# Designing a helical minibinder against a collagenase-like protease

A phenylalanine marks the centre of this site, its aromatic ring projecting from a strand beside a short loop. The target is a collagenase-like protease from a Bacteroidales bacterium, possibly just one domain of it.

Target sequence: MFNRGFWDGYYLGRRLGEWSQRHSSSATKRKEFIGIATNYFSNLEVGEFVVQTGEINIGDEIIIMGPTTGVLETCITEIHNNHGKAEKAVKGEVFAVRVPDKIRRNDKLYKLVLNT

The starting binder is a helical protein of 89 residues: GLSLKEALRLLMRLYREDMRKLEAFVVEKIREGKSKKEIKEMAALFAVERHMQLKEIMKPHMEIDDELSDELAEMYDEEYERIIKKYLQ

Structure prediction before any mutation:
Amino acid sequence: MFNRGFWDGYYLGRRLGEWSQRHSSSATKRKEFIGIATNYFSNLEVGEFVVQTGEINIGDEIIIMGPTTGVLETCITEIHNNHGKAEKAVKGEVFAVRVPDKIRRNDKLYKLVLNT
Amino acid sequence: GLSLKEALRLLMRLYREDMRKLEAFVVEKIREGKSKKEIKEMAALFAVERHMQLKEIMKPHMEIDDELSDELAEMYDEEYERIIKKYLQ
Repeated sequence: MFNRGFWDGYYLGRRLGEWSQRHSSSATKRKEFIGIATNYFSNLEVGEFVVQTGEINIGDEIIIMGPTTGVLETCITEIHNNHGKAEKAVKGEVFAVRVPDKIRRNDKLYKLVLNT
Repeated sequence: GLSLKEALRLLMRLYREDMRKLEAFVVEKIREGKSKKEIKEMAALFAVERHMQLKEIMKPHMEIDDELSDELAEMYDEEYERIIKKYLQ
């Protein structure tokens, strides 16, 4: 489990931080803050989030960061809200996605976007 | 509006209804011939959808603070596991 924490949290966070500090406009990605985690369902392997700014779409690469969680990166393959499957979630909406590892309430949710 | 006791009673009623719906959902997917893996994944997202809807319904009646929200999530999580074990061994 130490190697898992290193690769899933510490190392990935360091690499993403280095990436966002690059000044190459065409190859550099940055984190865009989206919202926070509101719950995690361990048996279900699902995270619940609220969008505080911007939006989340199917296909987005996301980063979840927190003091206990570290850094977790995953890709959005399905989005669910209280009515079923959705194509996106926008400001004010609560949504759920599969998250393979435990996260904590108030962990920060970001999406990776290209620098412009 | 509702007193706190009335709101908690409503909350528990909605939760029990959601558990019946989750159980029915699992049974229906079994009848449709879905694989065990498919049913587990579909039921998981269904349960969280119900959890999100329950909290939306309750908004005008009571505040669901972090402690209650965590307790509700744990209740959905545990009952999901019980239902999956009951029907999908």

Every structure and every effect on binding described here comes from prediction, not from laboratory measurement.

The phenylalanine is the target's Phe41, and the binder approaches it with two helices. Helix 2 crosses the target's strands, reaching Val46, Glu48, Ala96 and Arg98 as well as the loop around His80. Helix 3 runs past the target's Asn39 and Arg105 and the loop from Ser42 to Leu44. Mutations always refer to the binder, and each candidate is built from and compared with the best design so far, the current lead.

## The surroundings of the target's Phe41

The first candidate carries p.Asp77His and is far less likely to bind, by the model. In the starting design, Asp77 on helix 3 rests against the target's Phe41 and hydrogen bonds to the backbone of Ser42, Asn43 and Leu44. With histidine, no reliable placement of the binder emerges. A compact carboxylate can accept hydrogen bonds from several backbone NH groups at once, which an imidazole ring probably cannot imitate.

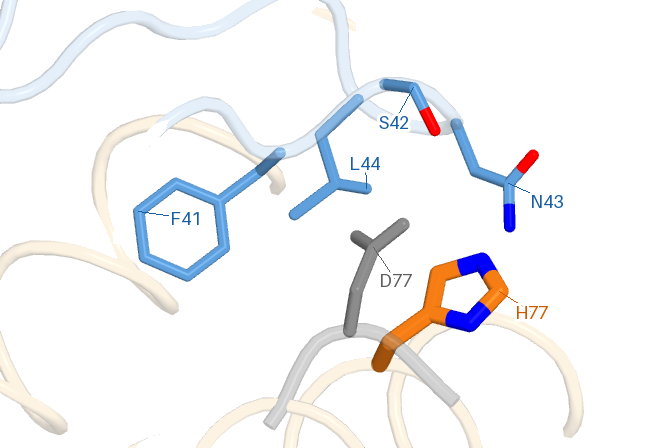
The p.Asp77His mutation beside the target's Phe41, Ser42, Asn43 and Leu44, with the old side chain in gray, the new one in orange and target residues in blue. Dashes in these pictures mark polar contacts in a single prediction; the description keeps to bonds found in a majority of the models.

With p.His51Phe, the modelled interface improves greatly. His51 on helix 2 touches the target's Phe41 and hydrogen bonds to its Glu48. Phenylalanine gives up that bond but lies against Asn39, Phe41 and Glu48. Elsewhere, the binder's Asp77 gains contact with Leu44 and loses a hydrogen bond to Asn43, while its Lys55 and Ala73 lose interactions with Asn39. A nonpolar ring, cheaper to bury than histidine, seems to outweigh these losses. This candidate becomes the current lead.

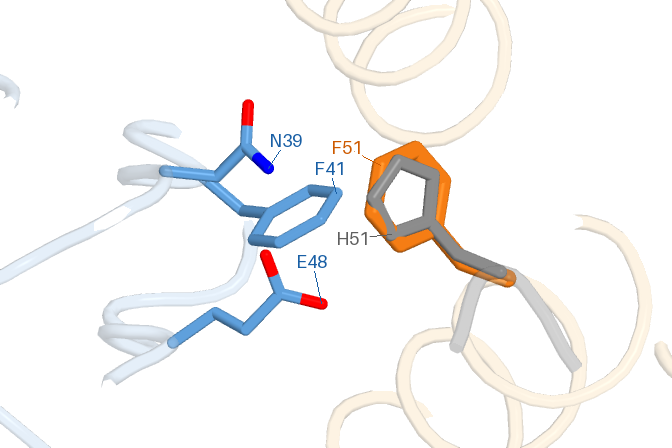
The p.His51Phe mutation with the target's Asn39, Phe41 and Glu48.

## Along helix 3 and across to helix 2

The mutation p.Tyr87Leu leaves the modelled interface essentially unchanged. Neither side chain, near the end of helix 3, keeps steady contact with the target. The binder's Asp77 regains its hydrogen bond to Asn43 without evident benefit, and Tyr87 stays.

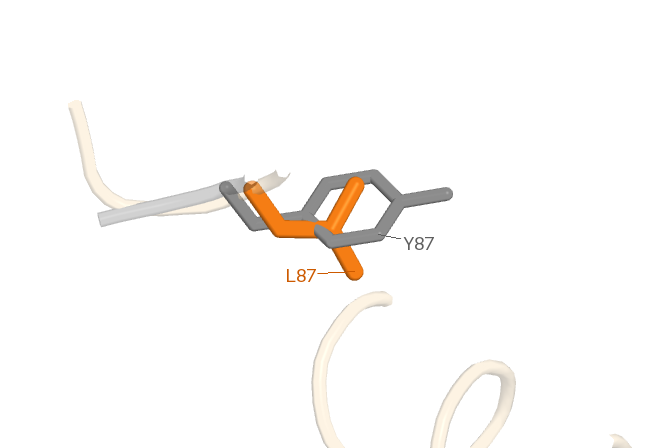
The p.Tyr87Leu mutation, with no target residue near enough to draw.

Combining p.Glu49Phe, p.Asp66Glu and p.Ala73Leu makes the binder much less likely to bind, by the model, which finds no dependable arrangement of the complex. In the current lead, Glu49 hydrogen bonds to the target's His80, Asp66 forms a salt bridge with its Arg105, and Ala73 sits against its Phe41. Phenylalanine cannot make that hydrogen bond, glutamate may misplace the charge, and leucine may crowd the ring. Any of these could be responsible.

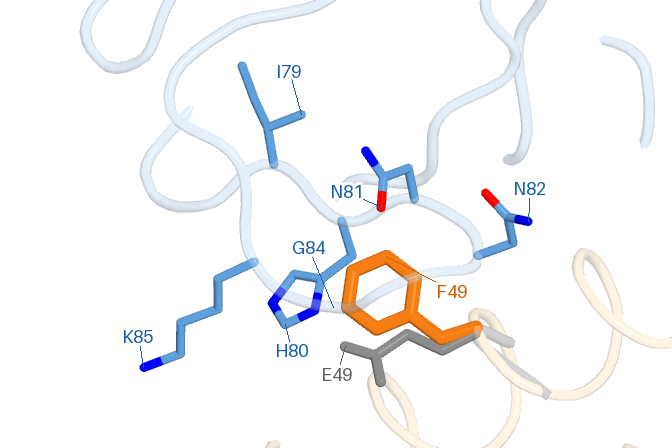
The p.Glu49Phe mutation, laid onto the earlier design's pose, beside the target's loop including His80, Asn82 and Gly84.

## The strands around the target's Val46 and Arg98

The next candidate brings together p.Glu41Lys, p.Val48Ala and p.Leu72Ile, and the modelled interface improves. In the current lead, Glu41 forms a salt bridge with the target's Arg98. Lysine still lies along Arg98 but pairs its charge with the target's Glu78. The binder's Val48 nestles against Phe41, Val46 and Ala96, whereas alanine only grazes Leu44, Val46 and Ala96, and the binder's Leu45 also loses touch with Val46. Position 72 has no steady target contact before or after.

The new charge pair is a plausible source of the gain, but no candidate tests it alone. All three mutations pass into the current lead.

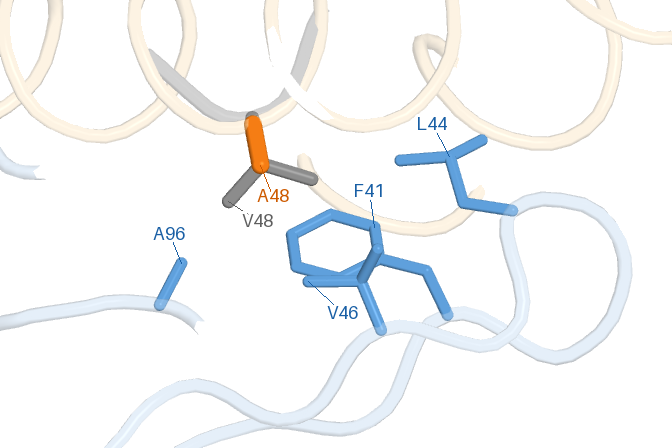
The p.Val48Ala mutation facing the target's Phe41, Leu44, Val46 and Ala96.

After p.Leu45Phe, the binder is more likely to bind, by the model. Leu45 on helix 2 reaches the target's His80 and Arg98. Phenylalanine keeps both and extends to Val46, Glu78 and Val97, while the binder's Asp77 recovers its hydrogen bond to Asn43. The broad ring probably fills this patch better, covering valine and the nonpolar stems of charged side chains. The current lead now includes Phe45.

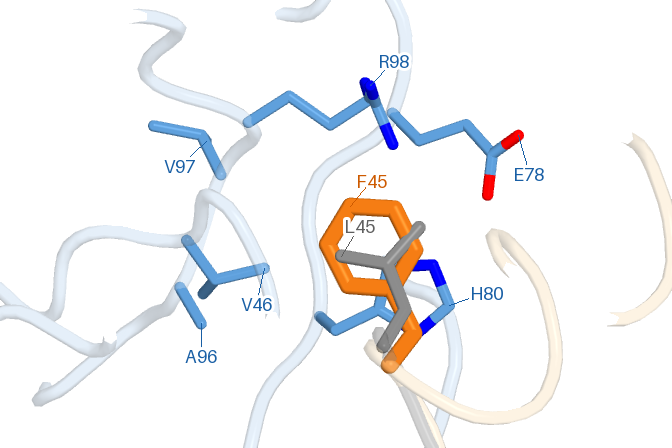
The p.Leu45Phe mutation among the target's Val46, Glu78, His80, Ala96, Val97 and Arg98.

## The polar rim

Under p.Ala48Gly, p.Gln53Arg and p.Asp70Ser together, the modelled interface deteriorates sharply. Glycine at 48 keeps only a faint contact with the target's Leu44. Gln53 hydrogen bonds to the target's Asn82, whereas arginine merely brushes Asn82 and His83. Asp70 hydrogen bonds to Asn39 and forms a salt bridge with Arg105, and serine keeps neither interaction. Glycine also tends to destabilize helices, so there are several possible causes that cannot be separated.

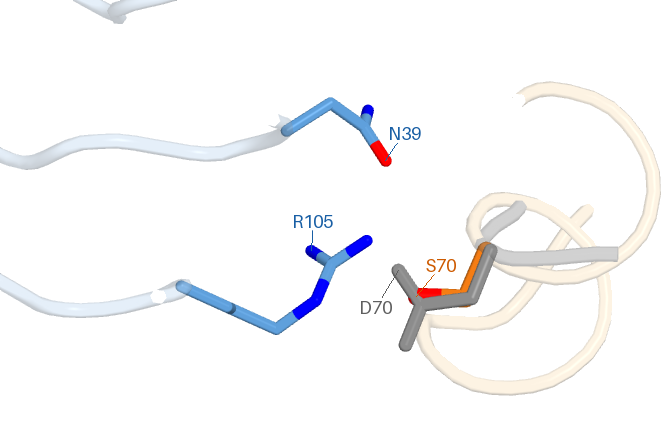
The p.Asp70Ser mutation near the target's Asn39 and Arg105.

## The loop around the target's Asn43

A candidate with p.Gln53Glu, p.Asp77Glu and p.Glu81Asp is far less likely to bind, by the model. Glu53 preserves the hydrogen bond to the target's Asn82, and Asp81 adds one to Asn43. Glu77 still bonds to the backbone of Ser42 and Asn43, but loses the Leu44 backbone and the further bonds to Asn43. The binder's Tyr80 also slips off Asn43. The extra methylene at 77 is a reasonable suspect, though it is not isolated here: preserving a charge does not preserve its geometry.

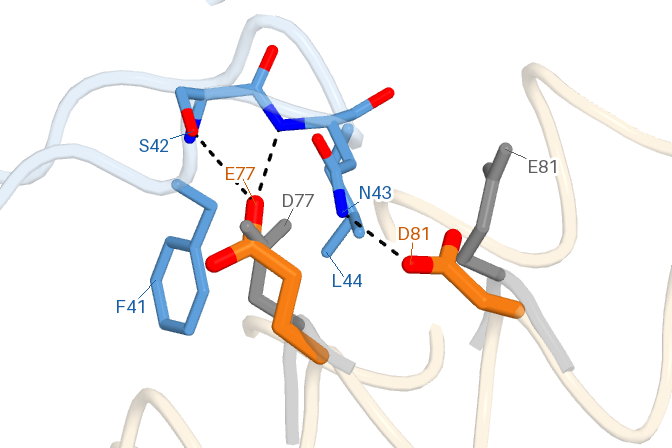
The p.Asp77Glu and p.Glu81Asp mutations beside the target's Phe41, Ser42, Asn43 and Leu44.

On its own, p.Glu81Gly leaves the binder about as likely to bind, by the model. Glu81, one helical turn beyond Asp77, leans against the target's Asn43, and glycine scarcely reaches it. That contact appears to contribute little, and the current lead stands.

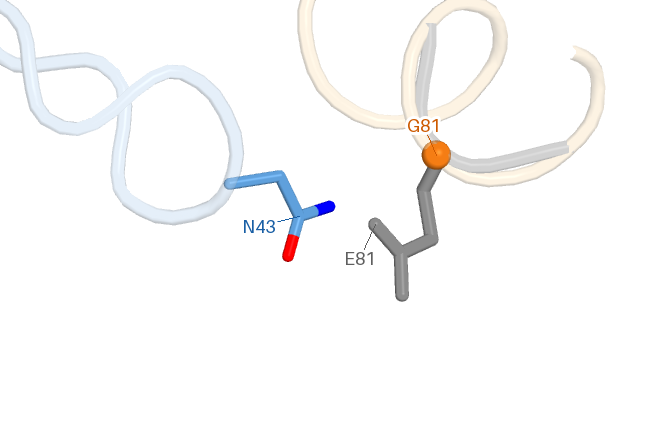
The p.Glu81Gly mutation next to the target's Asn43.

With p.Glu81Tyr, the modelled interface holds steady. Tyrosine touches the target's Asn43 just as glutamate does, but its ring finds no additional partner, so it is not carried forward.

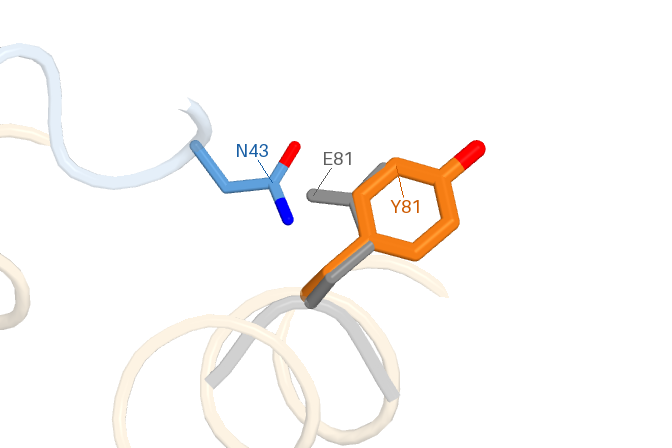
The p.Glu81Tyr mutation and the target's Asn43.

For p.Asp77Leu, the modelled interface deteriorates severely. Leucine touches only the target's Leu44, and all the hydrogen bonds that aspartate makes to the loop disappear. The binder's Phe51 also loses Glu48, and its Tyr80 loses Asn43. Leucine branches much as aspartate does but cannot accept hydrogen bonds, which suggests that the loop needs polar atoms as well as a good fit.

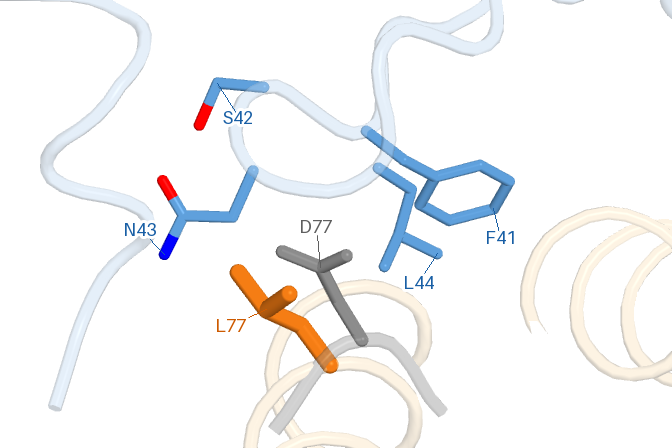
The p.Asp77Leu mutation facing the target's Phe41, Ser42, Asn43 and Leu44.

## The central face of helix 2

Together, p.Phe45Asn, p.Phe51Met and p.Asp77Gly leave the binder much less likely to bind, by the model. No trustworthy complex is predicted. The candidate removes the ring over the target's Val46, the ring beside its Phe41 and the carboxylate that holds its Asn43 loop, so the cost of each loss is unknown.

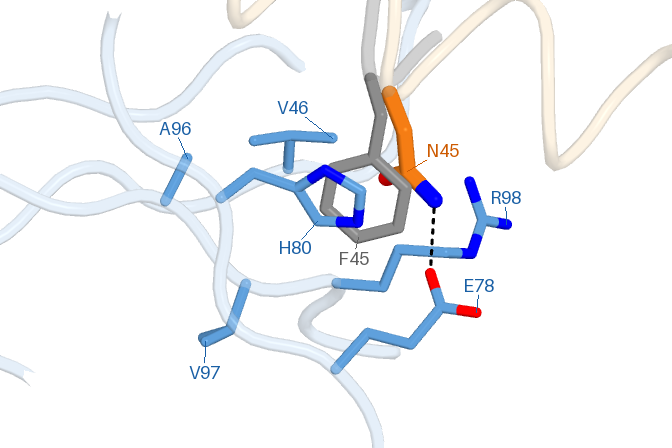
The p.Phe45Asn mutation with the target's Val46, Glu78, His80 and Arg98 among the surrounding residues.

When p.Phe45Asn is joined by p.Phe51Asn and p.Lys55Glu, the modelled interface again deteriorates drastically, and the binder's position is left uncertain. Small amides replace both rings. Lys55, which hydrogen bonds to the target's Asn39 and forms a salt bridge with its Glu48, becomes an acid that may repel Glu48. Asp77 is still present, so it does not appear sufficient to hold the binder in place.

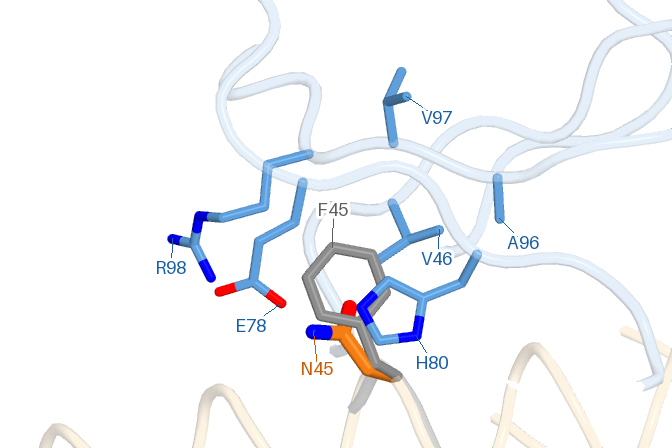
The p.Phe45Asn mutation, laid onto the earlier design's pose, near the target's Val46, His80, Val97 and Arg98.

## The loops around the target's His80 and Asn43

With p.Glu49Arg, p.Gln53Leu and p.Glu78Met, the binder is less likely to bind, by the model. Arg49 keeps glutamate's hydrogen bond to the target's His80 and its contact with Gly84, and also reaches Asn81. Leu53 loses the hydrogen bond to Asn82. The binder's position 78 only skims Asn43 with either side chain. The lost bond may explain the decline, although the altered charges could also contribute.

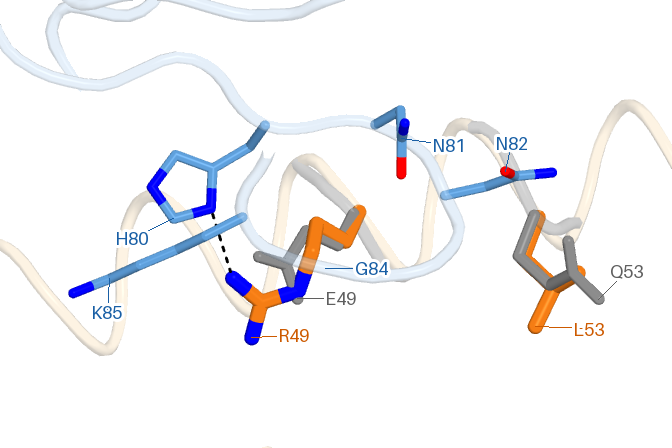
The p.Glu49Arg and p.Gln53Leu mutations along the target's His80, Asn81, Asn82, Gly84 and Lys85.

Introducing p.Glu81Leu makes no appreciable difference to the modelled interface. Leucine takes over glutamate's contact with the target's Asn43, suggesting that a charge is unnecessary here. Glu81 is retained.

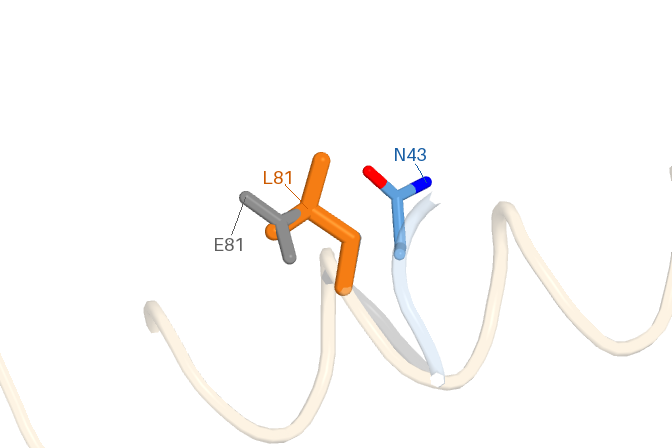
The p.Glu81Leu mutation beside the target's Asn43.

The p.Glu81His candidate is about as likely to bind as the current lead, by the model, and does not replace it. Histidine also rests on the target's Asn43, without using its ability to hydrogen bond. This position seems to lie at a permissive edge of the interface.

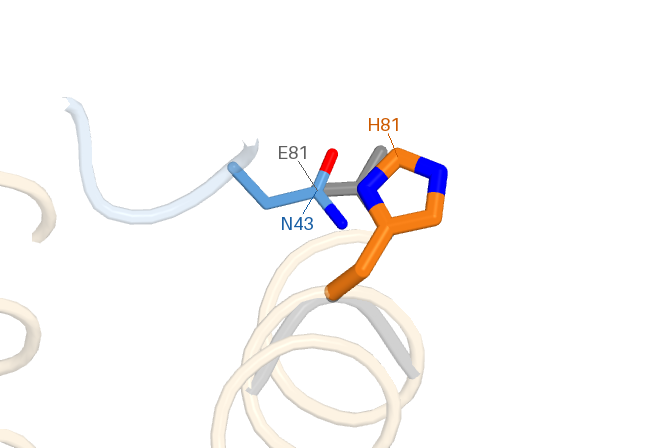
The p.Glu81His mutation alongside the target's Asn43.

## The patch between the target's His80 and Arg98

With p.Phe45Thr, the modelled interface deteriorates steeply. Of the target residues that phenylalanine covers, threonine reaches only His80, abandoning Val46, Glu78, Val97 and Arg98. Taken with the leucine and asparagine candidates, this points to a need for a large nonpolar side chain.

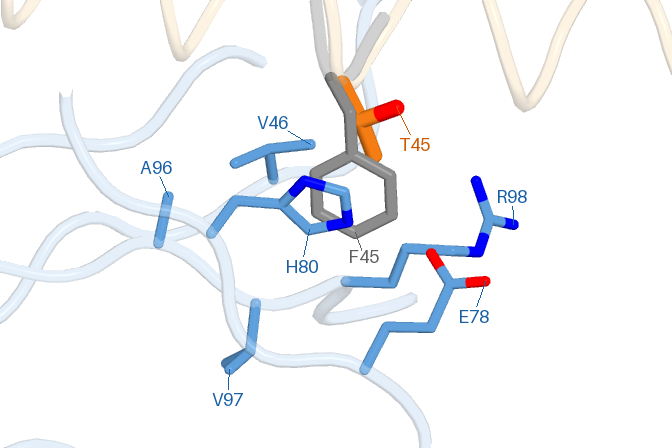
The p.Phe45Thr mutation amid the target's Val46, Glu78, His80, Ala96, Val97 and Arg98.

## What this target wants from a binder

The best design carries p.Glu41Lys, p.Leu45Phe, p.Val48Ala, p.His51Phe and p.Leu72Ile. By the model, it is far more likely to bind than the starting design, and its interface is predicted with confidence.

Its sequence is: GLSLKEALRLLMRLYREDMRKLEAFVVEKIREGKSKKEIKKMAAFFAAERFMQLKEIMKPHMEIDDELSDEIAEMYDEEYERIIKKYLQ

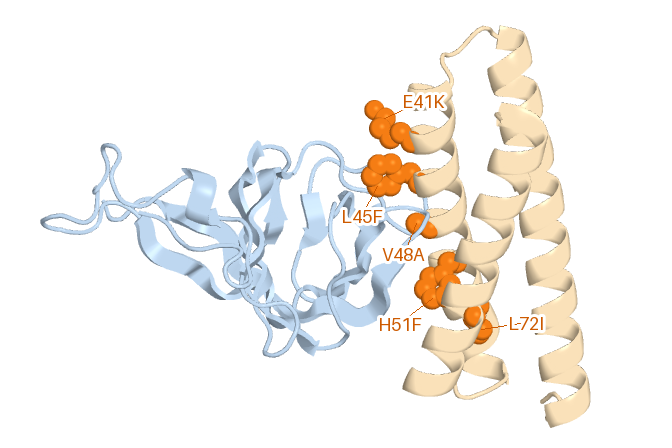
The whole final complex, with the target in pale blue, the binder in pale orange and side chains that differ from the start as orange spheres.

The predictions favor two aromatic rings on helix 2 and a short acid on helix 3. The binder's Phe51 lies beside the target's Phe41, its Phe45 spans the patch from Val46 to His80 and Arg98, and its Asp77 holds the backbone from Ser42 to Leu44. Each is supported by candidates that change that position alone.

Evidence for the surrounding binder residues is less direct. The favored design pairs Lys41 with the target's Glu78, Lys55 with its Glu48, and Asp66 and Asp70 with its Arg105. The binder's Glu49 and Gln53 hydrogen bond to His80 and Asn82, respectively, and its Ala48 and Ala73 keep side chains small near the centre. Met52, never varied, lies against the target's Val94 to Ala96.

The predictions argue against replacing Asp77, putting small polar residues at 45, or stripping several polar contacts from the rim at once. Position 81 tolerates varied side chains and position 87 accepts leucine, but neither offers a predicted gain in binding.